# Substitutions in an antibody Fv against a Bacillaceae cytosolic protein

The target was a cytosolic protein from Bacillaceae, or possibly one domain of it: MSEPYNELKQVDMSIQSAQRIIGHATMSMDPGQLHAAKEALDTAKQQYEEALKTPTGMDGMFLEHAKETLQQCEQQINEALKP

The starting Fv was: VH: EVQLVESGGGLVQPGGSLRLSCAASGFTVSDLLNNWVRQAPGKGLEWVGEIRSTELGGTTHYAESVKGRFTISRDDSKNSLYLQMNSLKTEDTAVYYCARLGSIVEIIGGQLVREAPWGQGTTVTVSS VL: DIVMTQTPLSLSVTPGQPASISCKSSQSLVFTETYTPLNWVLQKPGQSPQRLIYEVSKRASGVPDRFSGSGSGTDFTLKISRVEAEDVGVYYCMQMLDNTTFGQGTKLEIK

Backbone model:
Amino acid sequence: MSEPYNELKQVDMSIQSAQRIIGHATMSMDPGQLHAAKEALDTAKQQYEEALKTPTGMDGMFLEHAKETLQQCEQQINEALKP
Amino acid sequence: EVQLVESGGGLVQPGGSLRLSCAASGFTVSDLLNNWVRQAPGKGLEWVGEIRSTELGGTTHYAESVKGRFTISRDDSKNSLYLQMNSLKTEDTAVYYCARLGSIVEIIGGQLVREAPWGQGTTVTVSS
Amino acid sequence: DIVMTQTPLSLSVTPGQPASISCKSSQSLVFTETYTPLNWVLQKPGQSPQRLIYEVSKRASGVPDRFSGSGSGTDFTLKISRVEAEDVGVYYCMQMLDNTTFGQGTKLEIK
Repeated sequence: MSEPYNELKQVDMSIQSAQRIIGHATMSMDPGQLHAAKEALDTAKQQYEEALKTPTGMDGMFLEHAKETLQQCEQQINEALKP
Repeated sequence: EVQLVESGGGLVQPGGSLRLSCAASGFTVSDLLNNWVRQAPGKGLEWVGEIRSTELGGTTHYAESVKGRFTISRDDSKNSLYLQMNSLKTEDTAVYYCARLGSIVEIIGGQLVREAPWGQGTTVTVSS
Repeated sequence: DIVMTQTPLSLSVTPGQPASISCKSSQSLVFTETYTPLNWVLQKPGQSPQRLIYEVSKRASGVPDRFSGSGSGTDFTLKISRVEAEDVGVYYCMQMLDNTTFGQGTKLEIK
């Protein structure tokens, strides 16, 4: 069925989607779009956590890279949601 | 400030053992993948091994040249990494670095900062 | 293990002139479309190594823009547009796709 690479590709795609949605939301600063950006980030975090159940090896550096990117996304949303 | 400081190097006979320590500050070692790298006199850099974050199971991986003889561990209460070296050979003579080869991402003064620190190294000499 | 091969192993450059270092890997380093864990590290004389470039082309904090990285798949290049005296040292490419391995190093000297 799915291989470890396919699960990791899903994480990568989810993060890219969240980054795009965050970019649009922070440009508009629309409250509805900012809420949608947070939902997209939460989805990407879920995919990341599912990928943590994958056997270790070649994926370790990518998963650490993904964690760093998710942290950046979260900081961007948190700053945008401040009054 | 992000920093790594190695200690525990010295002179040892072939077949002996040493334990190197690496104290980290400014970041939490259990949250990140961390590495040991060595450099023999007059030679290039050689990766020794890594320990993954607790989130990724805290697993260790080693270069073939040291597998079975070297063990990487972590003490979270001291924010420190260790390299236990057993059955040492003259080929193991090197400066040993602990290093964060991936990035540490922090917000400092509203700016996003990426760090990849290396320690200053500790010298291990394996000689009769 | 993924073997990293650098050329040249030694480079002598007149100040102000460009320099180029090649790094080839024994297999593709592409993990995803957006992630290729190929880094460049500089060790200046008497110092610990320091990261110069990460993810093929991204400059580390504080690295001047005269340094640039490029490449894809198995072929990578580090370029210095105008070499300065402070650039002397040994340059290593390294991969982090499967464990970590370094190239042999390229010693850059001022002619």

All structures were modeled, and each statement about binding is a prediction drawn from those models rather than a measurement.

## 1. H:D31F + H:L33N + H:S103R

The first design replaced H:Asp31 and H:Leu33 in CDR-H1 and H:Ser103 in CDR-H3 (H: and L: mark the heavy and light chains, target residues have no prefix, and each chain is numbered sequentially). The starting baseline had no reliable pose from which to read contacts. Predicted binding was essentially unchanged. H:Arg103 formed a salt bridge with Glu68, the H:Asn33 backbone hydrogen-bonded to Glu64, and H:Phe31 grazed Lys67, but these plausible contacts brought no net gain.

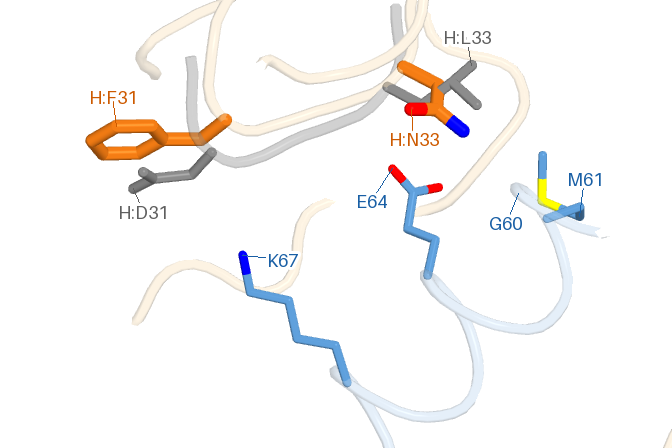
H:L33N and H:D31F near Glu64 and Lys67, with old side chains gray, new ones orange and target residues blue. Here and below, any dashes link polar atoms that lie close in one sampled model; only those that persist from model to model count as bonds in the text.

## 2. H:R52W

H:Arg52 in CDR-H2, whose partners were likewise undefined, became tryptophan. The design was predicted to bind more weakly. It did not dock convincingly either, leaving the loss unexplained.

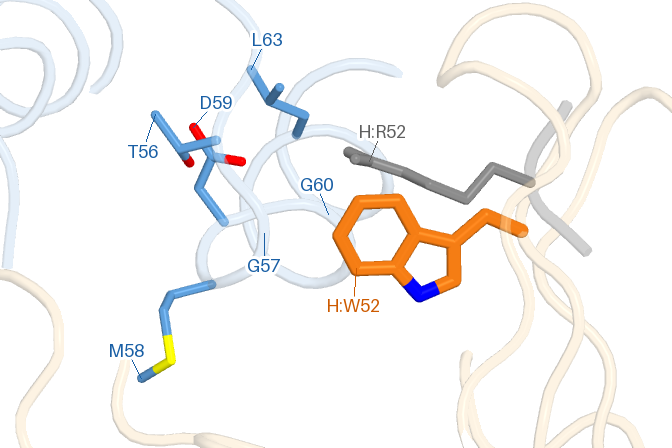
H:R52W beside target residues Thr56 through Gly60.

## 3. H:L32F + H:L56M + L:Y35L

These substitutions changed H:Leu32 in CDR-H1, H:Leu56 in CDR-H2 and L:Tyr35 in CDR-L1, none with assignable contacts. Predicted affinity was lower. The pose remained too uncertain to suggest why.

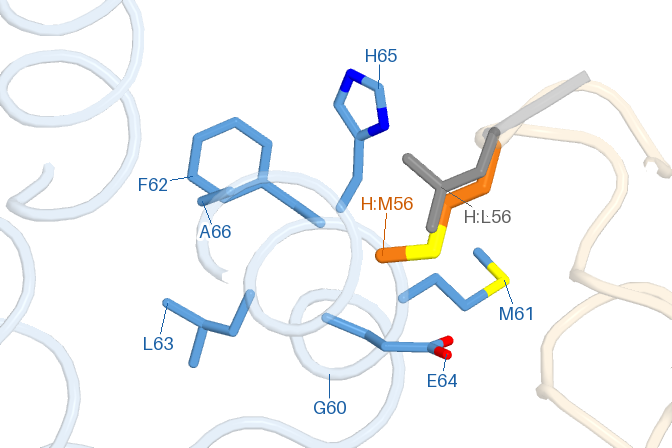
H:L56M near Gly60 and Leu63, with the old binder superposed on the new pose.

## 4. H:L33I

H:Leu33, with no known partners, became its isomer isoleucine. Predicted binding was greatly improved, and this design became the baseline. In a now defined pose, H:Ile33 packed against Gly60 and Glu64, and its backbone hydrogen-bonded to Glu64. Branching at the beta carbon probably steadied the loop and fitted the shallow helix surface left by the target's glycine.

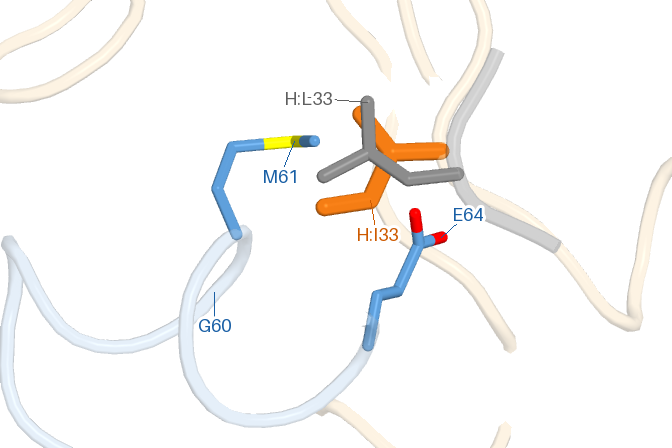
H:L33I beside Gly60, Met61 and Glu64.

## 5. H:L32D + H:L56R + H:Q111Y

In the baseline, H:Leu56 rested on Gly60 and Leu63, while H:Leu32 only brushed Glu64, as H:Gln111 in CDR-H3 did Gln75. The predicted effect of replacing all three was strongly negative. H:Arg56 paired with Asp59 and kept Leu63, and the other two stayed peripheral. However, H:Ile33 lost its Gly60 packing and Glu64 hydrogen bond, and H:Arg52 its bond to the Gly57 backbone. The long arginine may have disturbed this patch, or Glu64 may have repelled the new aspartate.

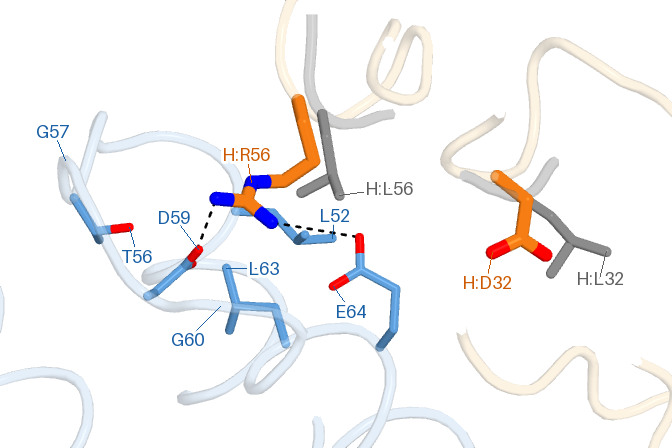
H:L56R and H:L32D near Asp59, Gly60, Leu63 and Glu64.

## 6. H:S103N + H:I107A + L:E33N

H:Ile107 in CDR-H3 had packed against Gln75, whereas H:Ser103 scarcely reached Glu68 and L:Glu33 in CDR-L1 skimmed Asp12 and Gln16. Predicted binding was reduced. Both asparagines remained marginal, and H:Ala107 had no stable partner. Neighbors gained contacts with Glu68 and Gln71, but H:Val105 left Glu68 and H:Arg52 lost its Asp59 salt bridge. Removing the isoleucine's bulk was one plausible cause.

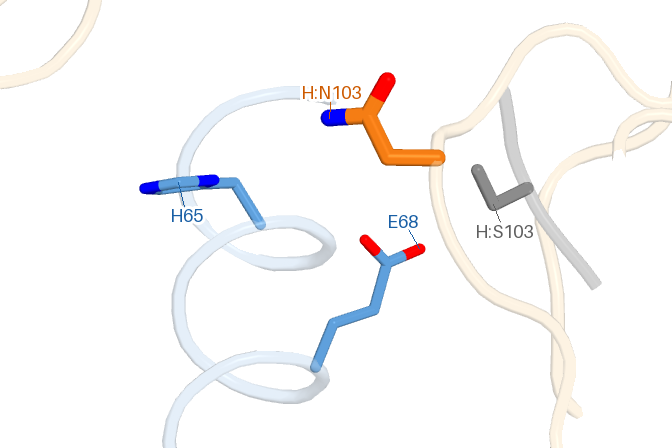
H:S103N near His65 and Glu68.

## 7. H:S103N

Here only H:Ser103, at the fringe of Glu68, was replaced. Predicted affinity stayed about level, and the baseline was kept. H:Asn103 lay against Glu68 and hydrogen-bonded to it, but H:Ile107 came off Gln75, perhaps canceling the benefit.

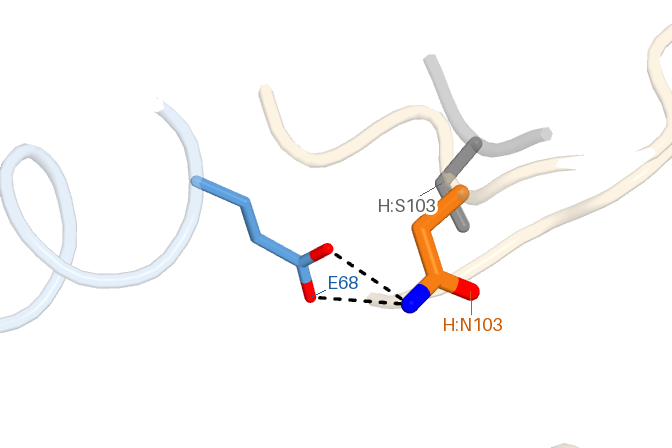
H:S103N beside Glu68.

## 8. H:R52S + H:I107T + L:Y35D

H:Arg52 had paired with Asp59 and hydrogen-bonded to the Thr56 and Gly57 backbone. H:Ile107 had touched Gln75, and L:Tyr35 had covered Met61, Phe62 and His65. The design was predicted to bind far more weakly, and no credible pose remained. Removing a cation and an aromatic ring while adding a carboxylate probably suited this acidic, partly nonpolar surface poorly.

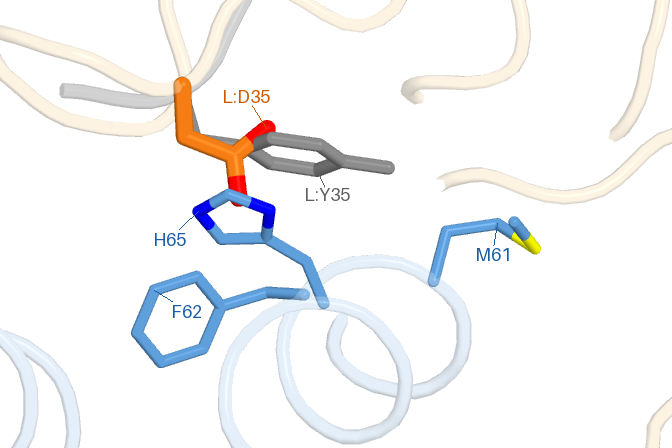
L:Y35D near Met61, Phe62 and His65, with the variant superposed on the earlier pose.

## 9. H:L32G + H:S103N + L:T32I

H:Leu32 and H:Ser103 had made glancing contact with Glu64 and Glu68, respectively. L:Thr32 in CDR-L1 had hydrogen-bonded to Asp12 and packed against it and Phe62. This design was predicted to bind more tightly, and all three substitutions entered the baseline.

L:Ile32 traded the hydrogen bond for broader packing that added Tyr5, Leu8 and Lys9, while L:Glu33 gained a salt bridge with Lys9. H:Asn103 hydrogen-bonded to Glu68, and H:Gly32 stayed peripheral. Greater nonpolar burial or a more accommodating CDR-H1 could have contributed.

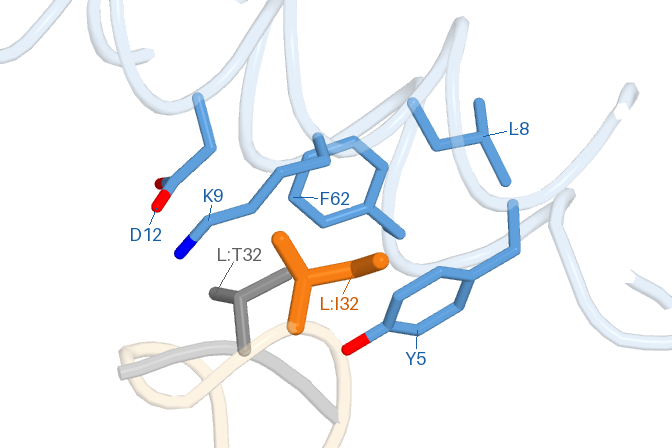
L:T32I among Tyr5, Leu8, Lys9, Asp12 and Phe62.

## 10. H:D31E

H:Asp31, just within reach of Glu64 and Lys67, was lengthened to glutamate. The predicted effect was neutral, and aspartate was retained. H:Glu31 was equally peripheral, so the extra methylene apparently found nothing useful.

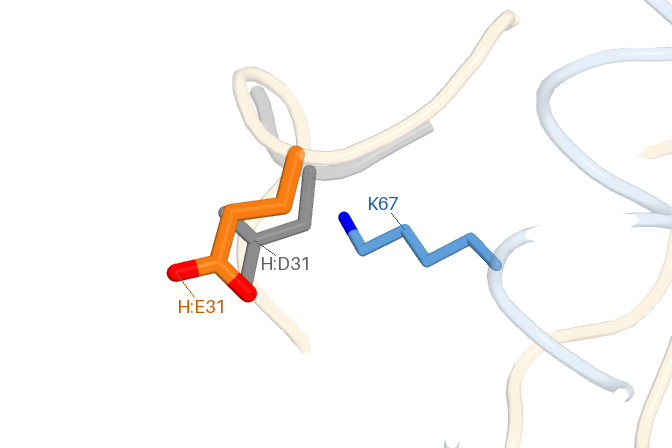
H:D31E near Lys67.

## 11. H:I107T

H:Ile107, which leaned on Gln75, became threonine. Predicted affinity was lower. H:Thr107 made no persistent contact, and the H:Gly110 backbone lost its hydrogen bond to Gln75, although H:Leu112 now touched that residue. Threonine keeps the beta branch, so isoleucine's larger nonpolar surface was probably what held the loop there.

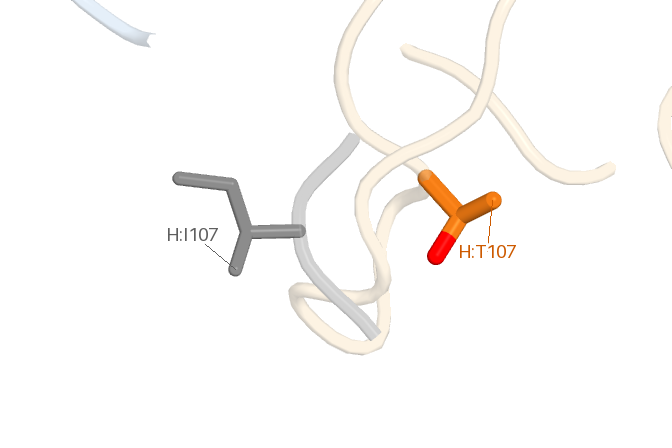
H:I107T, with the old binder superposed on the new pose and no target residue near enough to draw.

## 12. H:L56Q + H:R100S + H:I107N

H:Leu56 had contacted Gly60 and Leu63, H:Ile107 had met Gln75, and H:Arg100 in CDR-H3 had formed a salt bridge with Glu64. Together, the substitutions reduced predicted binding. H:Gln56 kept its packing and added a hydrogen bond to the Gly60 backbone, but H:Ser100 and H:Asn107 disengaged, and H:Asn103 and H:Val105 left Glu68. A looser CDR-H3 seemed the likeliest reason.

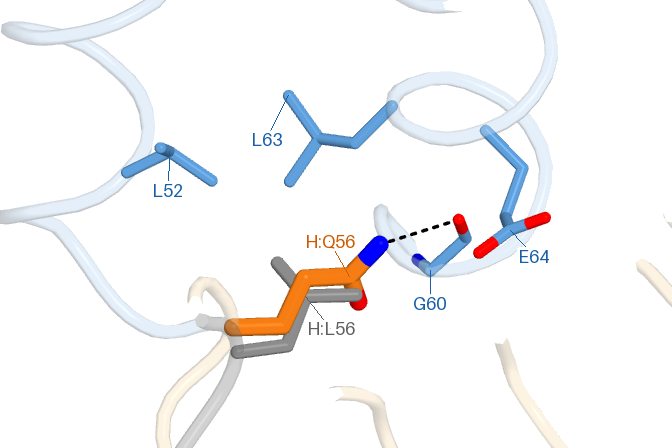
H:L56Q near Leu52, Gly60, Leu63 and Glu64.

## 13. L:I32T

L:Ile32, spanning Tyr5, Leu8, Lys9, Asp12 and Phe62, was returned to threonine. Predicted binding was about the same, and the baseline kept isoleucine. L:Thr32 recovered the Asp12 hydrogen bond as the wider packing and the neighboring Lys9 salt bridge disappeared. The two arrangements seemed roughly equivalent, so isoleucine alone was unlikely to explain design 9.

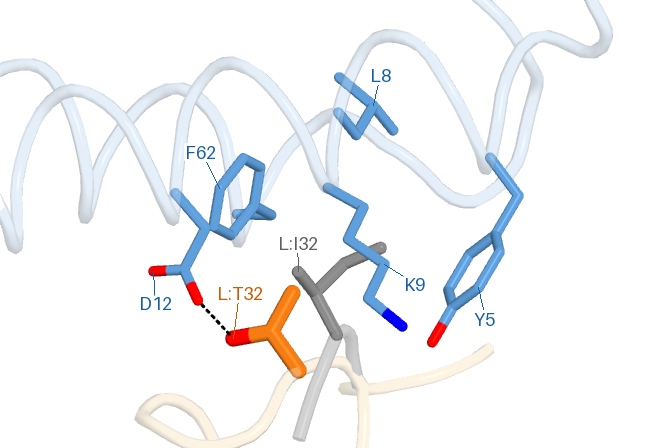
L:I32T among Tyr5, Leu8, Lys9, Asp12 and Phe62.

## 14. H:G32S + H:R114M + L:Y35F

H:Gly32 had grazed Glu64, and H:Arg114 in CDR-H3 had paired with Glu68 and hydrogen-bonded to Gln72. L:Tyr35, besides its ring packing, had hydrogen-bonded to the Met61 backbone. The predicted effect was negative. H:Ser32 stayed marginal, while H:Met114 and L:Phe35 preserved the packing without the polar bonds, suggesting that shape alone was insufficient at one or both sites.

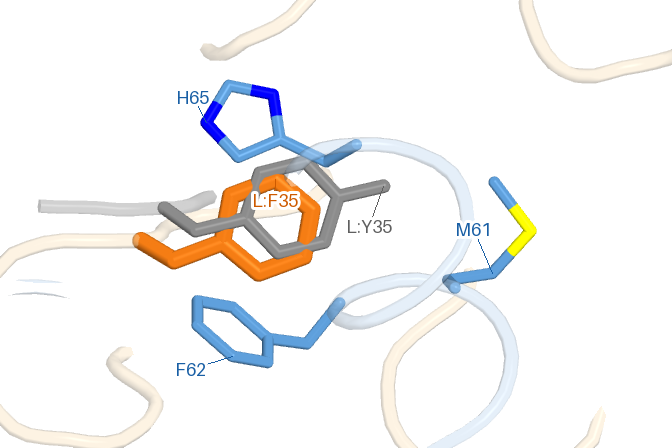
L:Y35F beside Met61, Phe62 and His65.

## 15. H:I33P

Proline replaced H:Ile33, which sat on Gly60 and Glu64 with its backbone bonded to the latter. Predicted affinity was much lower. H:Pro33 retained only the Glu64 packing, H:Arg100 lost its Glu64 salt bridge, and H:Arg52 let go of Thr56. Proline has no amide hydrogen to donate, and its ring probably also distorted the surrounding fit.

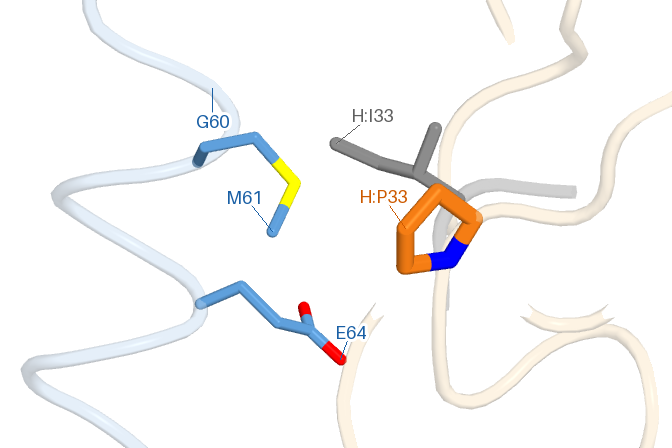
H:I33P beside Gly60, Met61 and Glu64.

## 16. H:I33H + H:I107T + L:I32K

Three isoleucines were replaced: H:Ile33 on Gly60 and Glu64, H:Ile107 on Gln75, and L:Ile32 on the patch around Leu8 and Phe62. Predicted binding was sharply reduced. Without a dependable pose, the cause was uncertain. H:I107T had already been unfavorable alone; histidine may also have crowded Gly60, and Lys9 may have repelled the lysine.

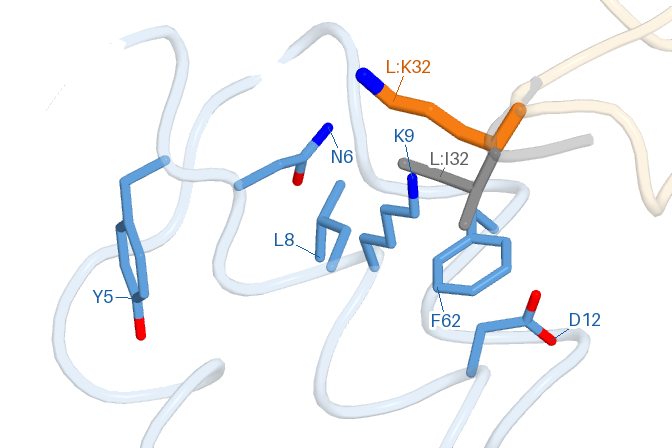
L:I32K near Tyr5, Leu8, Lys9, Asp12 and Phe62.

## The best design and what the target wants

Design 9 ranked best, carrying H:L32G + H:L33I + H:S103N + L:T32I: VH: EVQLVESGGGLVQPGGSLRLSCAASGFTVSDGINNWVRQAPGKGLEWVGEIRSTELGGTTHYAESVKGRFTISRDDSKNSLYLQMNSLKTEDTAVYYCARLGNIVEIIGGQLVREAPWGQGTTVTVSS VL: DIVMTQTPLSLSVTPGQPASISCKSSQSLVFIETYTPLNWVLQKPGQSPQRLIYEVSKRASGVPDRFSGSGSGTDFTLKISRVEAEDVGVYYCMQMLDNTTFGQGTKLEIK

It was predicted to bind far more tightly than the start, with moderate confidence in the modeled interface.

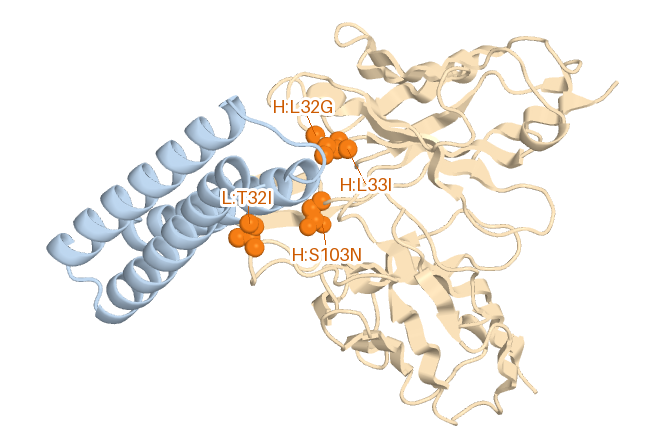
The final complex, with the target pale blue, the binder pale orange and side chains differing from the start as orange spheres.

The predictions most clearly favored isoleucine at H:33, fitted against Gly60 with its backbone amide free for Glu64. They also favored a substantial nonpolar side chain at H:107, facing Gln75. Evidence mostly from combined substitutions supported arginines at H:52, H:100 and H:114 opposite Asp59, Glu64 and Glu68, leucine at H:56 against Leu63, and tyrosine at L:35 over Met61, Phe62 and His65.

The models tolerated either acidic residue at H:31, serine or asparagine at H:103, and threonine or isoleucine at L:32. They disfavored proline or leucine at H:33, smaller or polar residues at H:107, and combinations that removed the arginines or gained a new contact at the expense of those around Gly60 and Glu64.